A minibinder against a DUF3718 domain-containing protein

The starting design is a 63-residue minibinder that lays two helices against a helix of its target, a DUF3718 domain-containing protein from Gammaproteobacteria. Every structure and outcome here is computed, and none comes from a binding experiment.

Target sequence, possibly one domain of the protein: MNFNINQLGTPVLKKMILVVLLFTTHASNAGEIIDTKITSLMFDKQYSHQVYIKTSKQHDSGSKADCQDSVWSFVLKLDSDQAKSMYSMLLAAHMAGKSVTLAGTGRCDAHRSHTIEDLRRVELVSGM

Starting binder: DRFSRFLRALIDTLRAMSGDSDESKRQFARNAINAYAELDPSPRLSGSIDDYVDAVLDYVRNN

Predicted complex (target, then binder):
Amino acid sequence: MNFNINQLGTPVLKKMILVVLLFTTHASNAGEIIDTKITSLMFDKQYSHQVYIKTSKQHDSGSKADCQDSVWSFVLKLDSDQAKSMYSMLLAAHMAGKSVTLAGTGRCDAHRSHTIEDLRRVELVSGM
Amino acid sequence: DRFSRFLRALIDTLRAMSGDSDESKRQFARNAINAYAELDPSPRLSGSIDDYVDAVLDYVRNN
């Protein structure tokens, strides 16, 4: 009497490994700079419709996006009314000499070098 | 003074927005002046944000 027991596949395990690999996408940590002055807001005609932001603090008050490797702390693409509203807040804070808190997306997509994190959030610090 | 420098920076920004509609520029200027007023309160801004918006947009249009 002969048995063939080599039929014990584990297709469920292979599916679980594939699903785990799909869910292990690398989510880069979003950068954040808390209570910083804005030192420069720059447009460059070569890269239209986006503004580049320098800050007095660097990405050392919190996390830094893995892609971030530039003297520019963030870039903001001005492709929506919301983005333009965010820029108006940056301009006002810069010219008033007031600090902001800035947070990024964790991605560096807007500038073609892929070394400047995209801006996601501007928080004005209310002052009196 | 700081407010005058802000208005100059706002004018320069609006010139760079040359492809935007008049309504978009007006909303941008209103948002910027309101944000500035909250951050750096000034007696100059009491009473009429829209008068400053109109003046800035008129200056951009004529210069």

On the binder's first helix, Arg2, Phe6 and Ala9 gather around target Met95, while Thr13 meets target Tyr87. In the following loop, Asp20 forms a salt bridge with target Lys84. The second helix runs Phe28, Ala32, Tyr36 and Leu39 along the target from Lys84 to Lys98. Each mutant is built on the current lead, the best design so far, and compared with it.

Problem: Binder Phe6 rests on target Ala92 and Met95, and Asp20 pairs with target Lys84. Ala35 grazes target Ala92 and Leu124, both also contacted by binder Leu39. What does Phe6Val + Asp20Asn + Ala35Phe + Leu39Tyr do?

Solution: The modelled interaction gets much weaker, with no reliable placement of the binder. Lost charge, lost packing or crowding by the new rings could each be responsible.

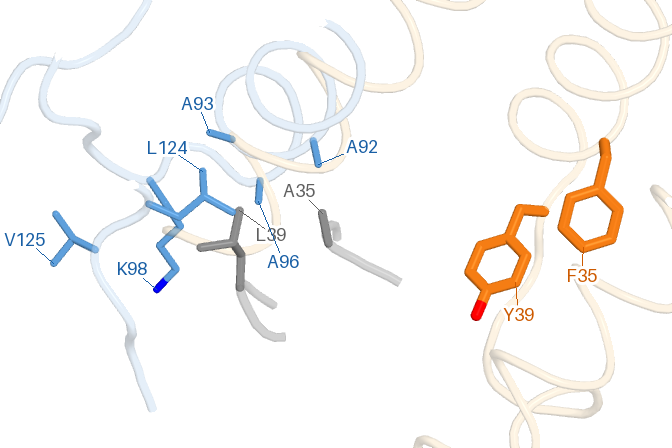
Leu39Tyr and Ala35Phe overlaid on the earlier pose near target Ala92 and Leu124, with old side chains gray, new ones orange and target residues blue. Throughout, dashed lines are the polar contacts of just the one model drawn; the discussion ignores those that don't recur across predictions.

Problem: Binder Ala35 hardly reaches the target, while Tyr36 covers target Ala92, Met95 and Ala96. How does Ala35Ile + Tyr36Trp fare?

Solution: It is predicted to be severely damaging. Ile35 gains packing against target Met89 and Ala92, but Trp36 loses target Ala92, and contacts shift elsewhere. The bulkier indole may fit poorly, though neither mutation is tested alone.

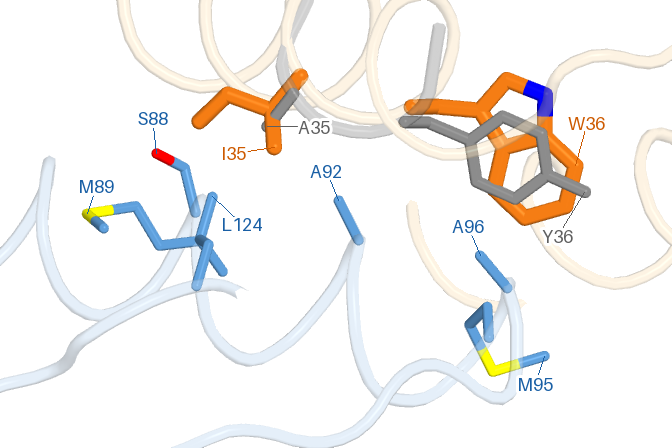
Tyr36Trp and Ala35Ile beside target Met89, Ala92 and Met95.

Problem: Binder Leu10 only brushes target Leu91, as Ser24 does target Lys84. What follows from Leu10Ala + Ser24Asp?

Solution: Affinity is expected to fall sharply, and no dependable complex emerges. Such light contacts do not explain this; perhaps Leu10 supports the binder's own fold.

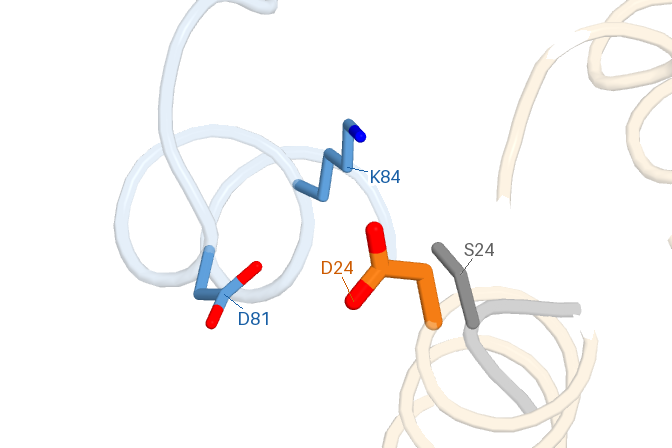
Ser24Asp near target Asp81 and Lys84.

Problem: Binder Thr13 lies against target Tyr87, and Tyr36 against target Ala92, Met95 and Ala96. What about Thr13Ile + Tyr36Trp?

Solution: The modelled interaction is far weaker, and the binding geometry uncertain. Tryptophan at 36 falls under suspicion again, although Ile13 may contribute.

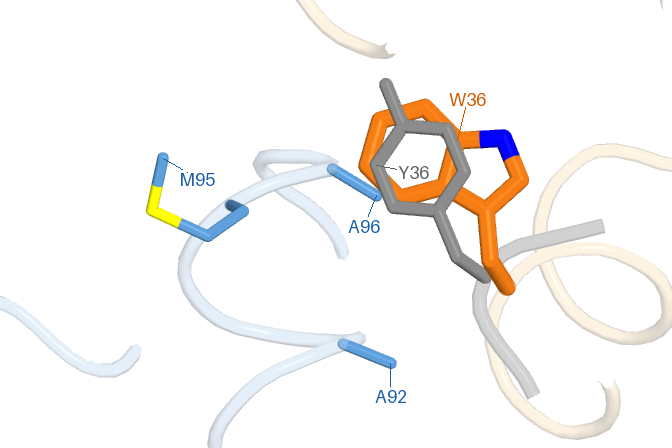
Tyr36Trp with target Ala92, Met95 and Ala96.

Problem: Binder Asn31 hydrogen-bonds to target Ser85, and Glu38 skims target Gly127. What does Asn31Asp + Glu38Arg do?

Solution: The pair is predicted to be advantageous, and this mutant becomes the current lead. Asp31 keeps the hydrogen bond, while Arg38 has no lasting target contact. Binder Ala16 now meets target Phe43, and Ser24 hydrogen-bonds to target Lys84. A carboxylate may be a better acceptor for the serine and suit the nearby lysine, but the two mutations cannot be separated.

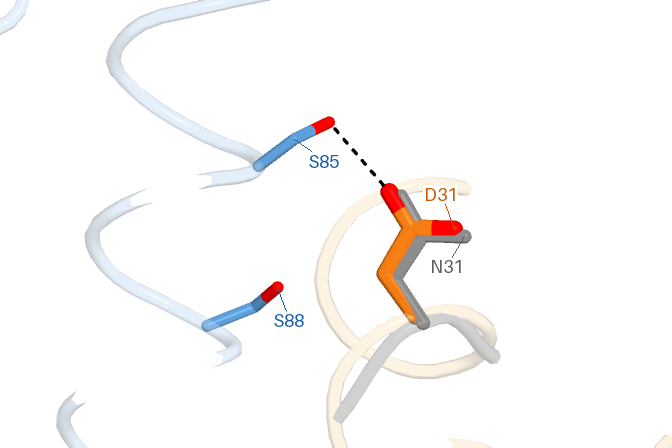
Asn31Asp beside target Ser85 and Ser88.

Problem: Binder Ala9 touches target Met95, and Phe28 spans target Lys84, Tyr87, Ser88 and Leu91. Leu39 sits by target Ala92 and Ala93, and Asp40 grazes target Ala96. How does Ala9Phe + Phe28Gln + Leu39Trp + Asp40Ile compare?

Solution: It is expected to reduce affinity greatly, and the binder finds no convincing position. Removing a broad aromatic contact while adding bulk elsewhere probably spoils the fit.

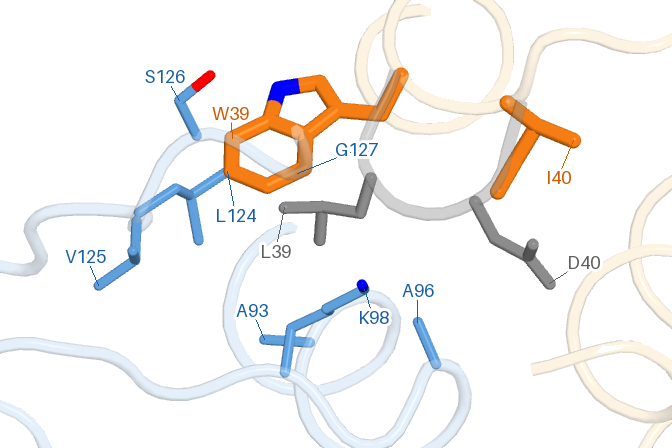
Leu39Trp and Asp40Ile overlaid on the earlier pose near target Ala96, Lys98 and Leu124.

Problem: In the current lead, Met17 contacts target Phe43, and Ser24 hydrogen-bonds to target Lys84. What happens with Met17Leu + Ser24Thr?

Solution: The modelled interaction weakens greatly. Leu17 still meets target Phe43, but Thr24 touches the lysine without the hydrogen bond, and binder Arg2 loses target Met95. These losses may matter, and branched side chains may fit less easily here.

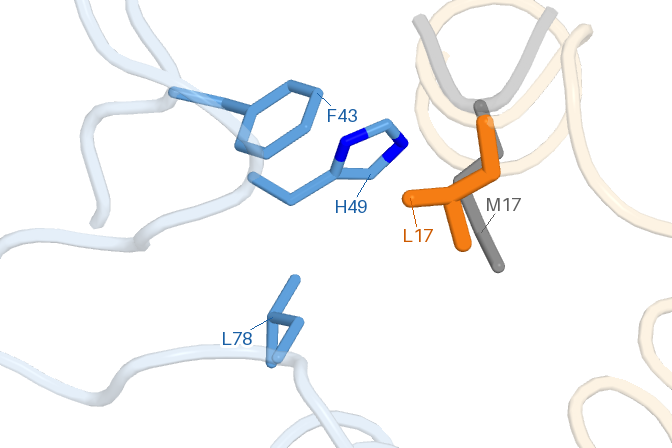
Met17Leu near target Phe43, His49 and Leu78.

Problem: Binder Arg5 brushes target Met95, and Phe6 covers target Leu91, Ala92 and Met95. Asp31 bonds to target Ser85, and Ala32 sits against target Ser88. What comes of Arg5Trp + Phe6Glu + Asp31Leu + Ala32Leu?

Solution: Severe damage is predicted, with no trustworthy pose. Likely causes include a charge on a nonpolar patch, a lost hydrogen bond and crowding at position 32.

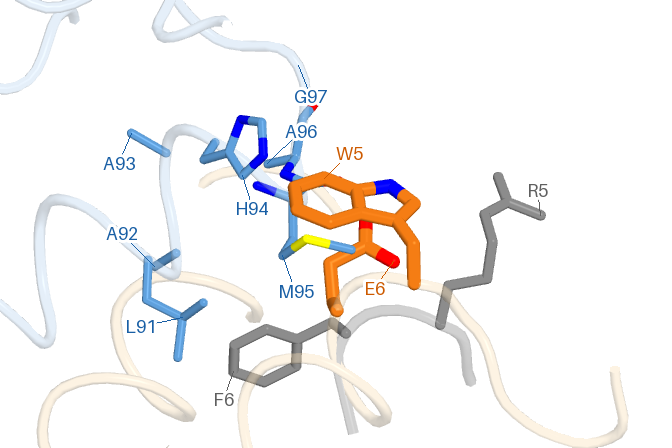
Phe6Glu and Arg5Trp overlaid on the earlier pose near target Leu91, Ala92 and Met95.

Problem: Binder Phe6 occupies that nonpolar patch, and Asp20 pairs with target Lys84. Where does Phe6Gln + Asp20Leu take us?

Solution: To a much weaker modelled interaction, with no settled arrangement. Glutamine is polar and leucine cannot form a salt bridge, so both sites plausibly lose their chemical match.

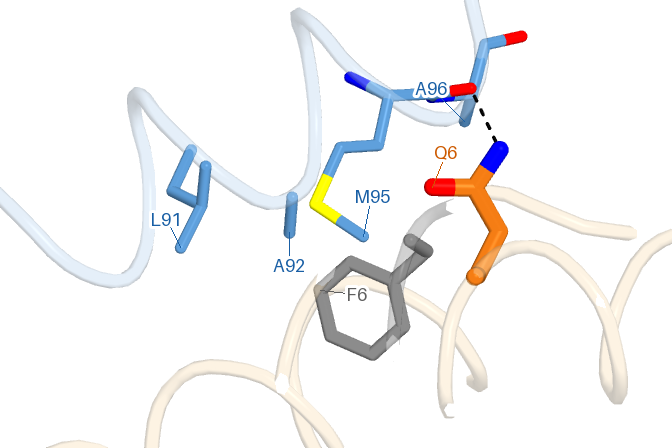
Phe6Gln with target Leu91, Ala92 and Met95.

Problem: Binder Phe6 and Ala9 share target Met95, while Asp20 and Phe28 share target Lys84. What does Phe6Leu + Ala9Gly + Asp20Glu + Phe28Tyr do?

Solution: Expected affinity drops steeply, and the pose is unreliable. Conservative swaps still alter shape and reach, and glycine can loosen a helix, so several costs may add up.

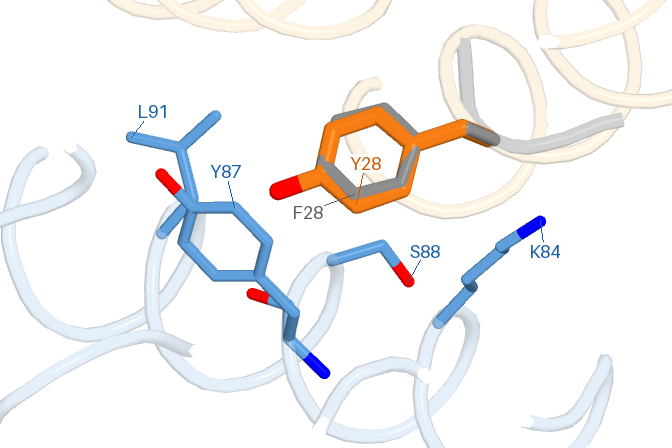
Phe28Tyr overlaid on the earlier pose among target Lys84, Tyr87, Ser88 and Leu91.

Problem: Binder Thr13 contacts target Tyr87, and Asp31 bonds to target Ser85. How does Thr13Ser + Asp31Asn fare?

Solution: It is predicted to be highly damaging, leaving no clear binding mode. Restoring asparagine may undo the earlier gain, and serine offers the tyrosine less nonpolar surface.

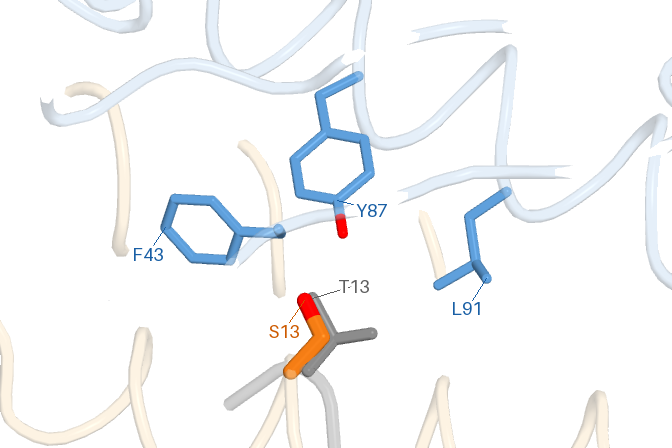
Thr13Ser overlaid on the earlier pose near target Phe43, Tyr87 and Leu91.

Problem: Binder Ala16 touches target Phe43, Ser24 bonds to target Lys84, and Asp22 and Gly47 have no consistent target partner. What about Ala16Gln + Asp22Glu + Ser24Thr + Gly47Glu?

Solution: The modelled interaction gets weaker. Gln16 retains target Phe43, and neither glutamate engages the target. Thr24 again lacks serine's hydrogen bond, making it a plausible cause.

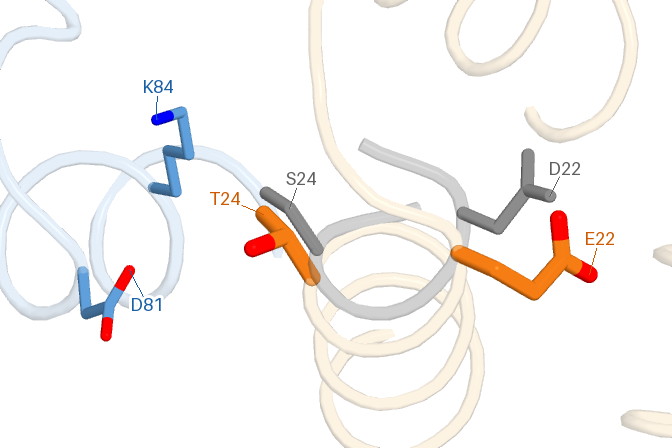
Ser24Thr and Asp22Glu near target Asp81 and Lys84.

Problem: Binder Arg5 grazes target Met95, and Met17 leans on target Phe43. What follows from Arg5Lys + Met17Ile?

Solution: The pair is expected to reduce affinity sharply, and no credible complex forms. Both branched replacements for Met17 accompany large losses, suggesting that its flexibility matters, though neither comes alone.

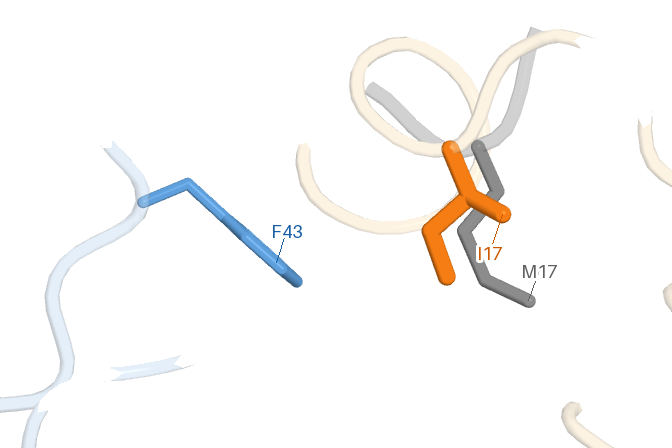
Met17Ile beside target Phe43.

Problem: Binder Thr13 meets target Tyr87 and Ala16 meets target Phe43, while Arg38 and Gly47 lack stable target contacts. How does Thr13Ala + Ala16Gly + Arg38Leu + Gly47Met compare?

Solution: It is predicted to be tolerated, with little change, so the current lead stays. Ala13 still reaches target Tyr87, suggesting that threonine's hydroxyl is dispensable. Gly16 and Leu38 only brush target His49 and Leu124, respectively. Binder Arg2 loses target Met95 and Phe28 loses target Leu91, without evident net cost.

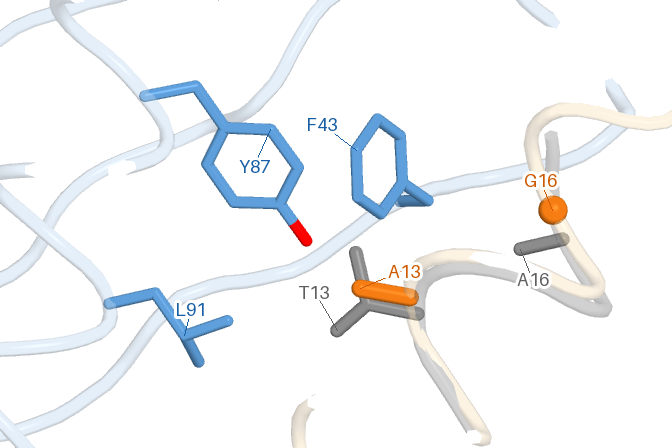
Thr13Ala and Ala16Gly near target Phe43, Tyr87 and Leu91.

Problem: Binder Arg2 hydrogen-bonds to the backbone of target Ala96, a residue that binder Tyr36 also touches. Ala16 contacts target Phe43, and Asp20 pairs with target Lys84. What does Arg2Trp + Ala16Leu + Asp20Gln + Tyr36Trp do?

Solution: The modelled interaction becomes far weaker, with the binder's position unresolved. Giving up polar anchors while reintroducing Trp36 is a likely explanation.

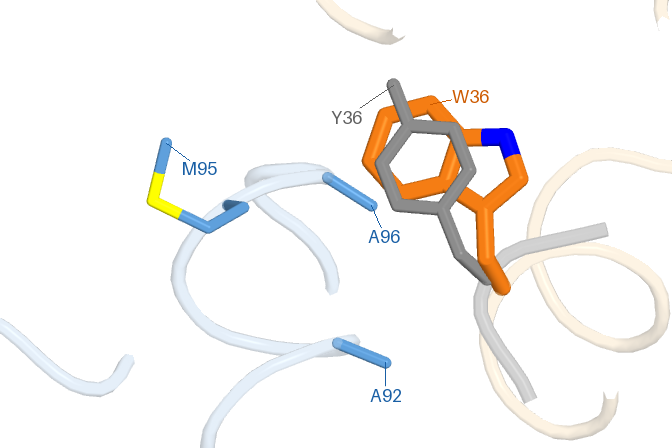
Tyr36Trp against target Ala92, Met95 and Ala96.

Problem: Binder Arg2 and Ala9 contact target Met95, Ala16 target Phe43, and Asp20 target Lys84. What happens with Arg2Pro + Ala9Arg + Ala16Glu + Asp20Asn?

Solution: A large loss of affinity is expected, and the binder cannot be placed reliably. Arginine's hydrogen bond and aspartate's salt bridge presumably vanish, while new charges face nonpolar residues.

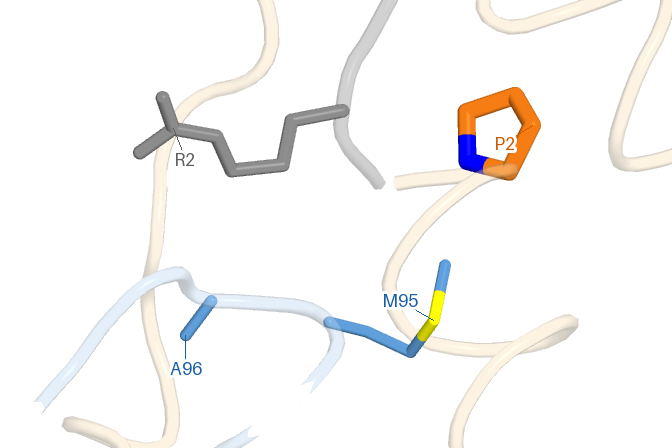
Arg2Pro overlaid on the earlier pose near target Met95 and Ala96.

Problem: Binder Thr13 meets target Tyr87, and Ala16 target Phe43. Ala35 skims target Ala92 and Leu124, and the binder's Pro43 has no regular target contact. How does Thr13Ala + Ala16Gln + Ala35Val + Pro43Val fare?

Solution: It is expected to enhance affinity, and all four mutations join the current lead. Ala13 and Gln16 keep their partners, Val43 stays unengaged, and Val35 nestles against target Met89 and Ala92. Binder Met17 gains target Lys84, while Arg2 loses target Met95 and Leu39 loses target Leu124. Better filling at 35 is a plausible but unproven cause. Isoleucine there makes the same contacts in a much poorer mutant, perhaps undermined by its accompanying Trp36.

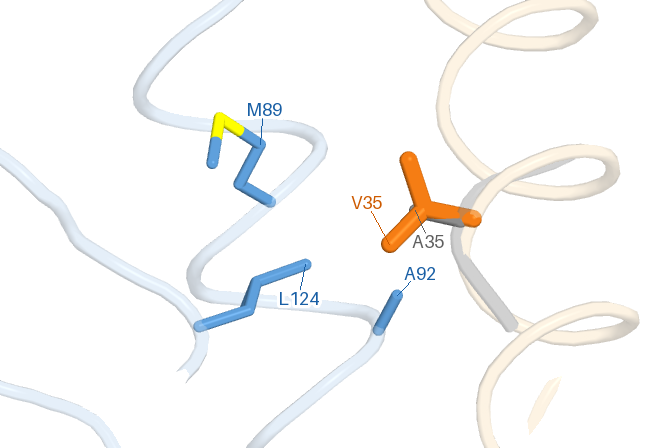
Ala35Val with target Met89, Ala92 and Leu124.

Problem: Binder Ala32 rests on target Ser88, and Leu39 on target Ala92, Ala93, Ala96 and Lys98. What comes of Ala32Gly + Leu39Phe?

Solution: The pair is predicted to be very damaging and is not kept. Phe39 adds target Leu124, and Asp31 picks up its bond to target Ser85 again, but Gly32 scarcely reaches the surface. Glycine may cost packing and helix stability, or the ring may fit awkwardly. Added contacts do not guarantee a better design.

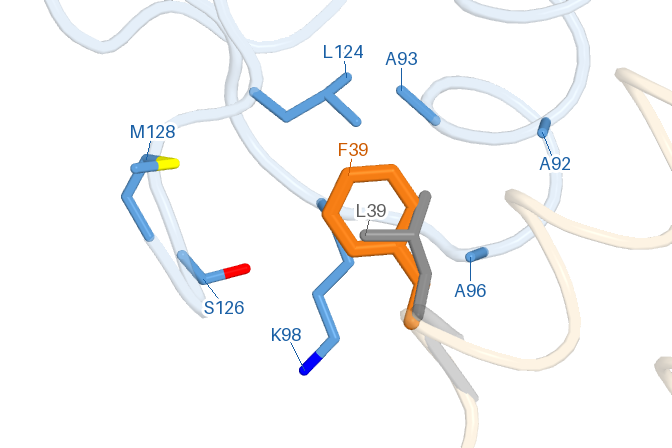
Leu39Phe among target Ala92, Ala93, Ala96, Lys98 and Leu124.

The best design overall carries Thr13Ala + Ala16Gln + Asn31Asp + Ala35Val + Glu38Arg + Pro43Val. Its interface is confidently predicted, and its modelled interaction is far stronger than that of the starting design.

Final binder: DRFSRFLRALIDALRQMSGDSDESKRQFARDAINVYARLDPSVRLSGSIDDYVDAVLDYVRNN

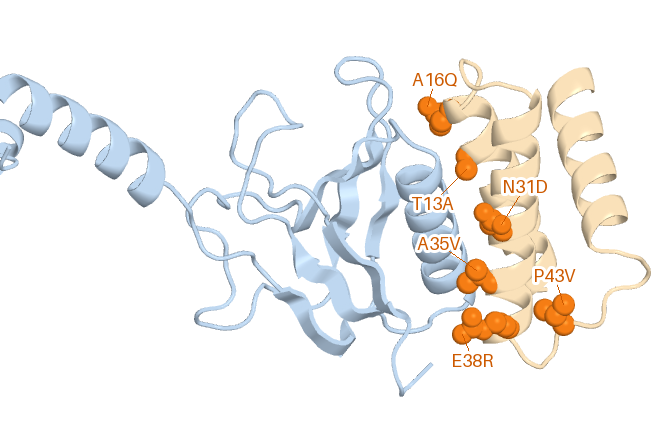
The whole final complex, with the target pale blue, the binder pale orange and side chains that differ from the start as orange spheres.

What, then, does this target want? The predictions favor close nonpolar packing along its helix: binder Phe6 and Tyr36 over target Ala92 and Met95, Phe28 on target Tyr87 and Ser88, and Leu39 by target Ala93 and Ala96. Between these larger side chains they favor alanine at binder positions 9, 13 and 32, and valine at 35 against target Met89.

At one end, they favor binder Arg2 bonding to the backbone of target Ala96. At the other, binder Asp20, Ser24 and a flexible Met17 surround target Lys84, with Asp20 also bonding to target His49 and Gln16 resting on target Phe43. Aspartate appears preferable at binder position 31, although its hydrogen bond is not a steady feature of the final model.

The predictions disfavor mutants that replace binder Phe6, Phe28 or Asp20, enlarge Tyr36 or Leu39, branch the side chain at 17 or 24, or change the size of Ala32. Because these mutations always come in combinations, each warning is an inference from the pattern.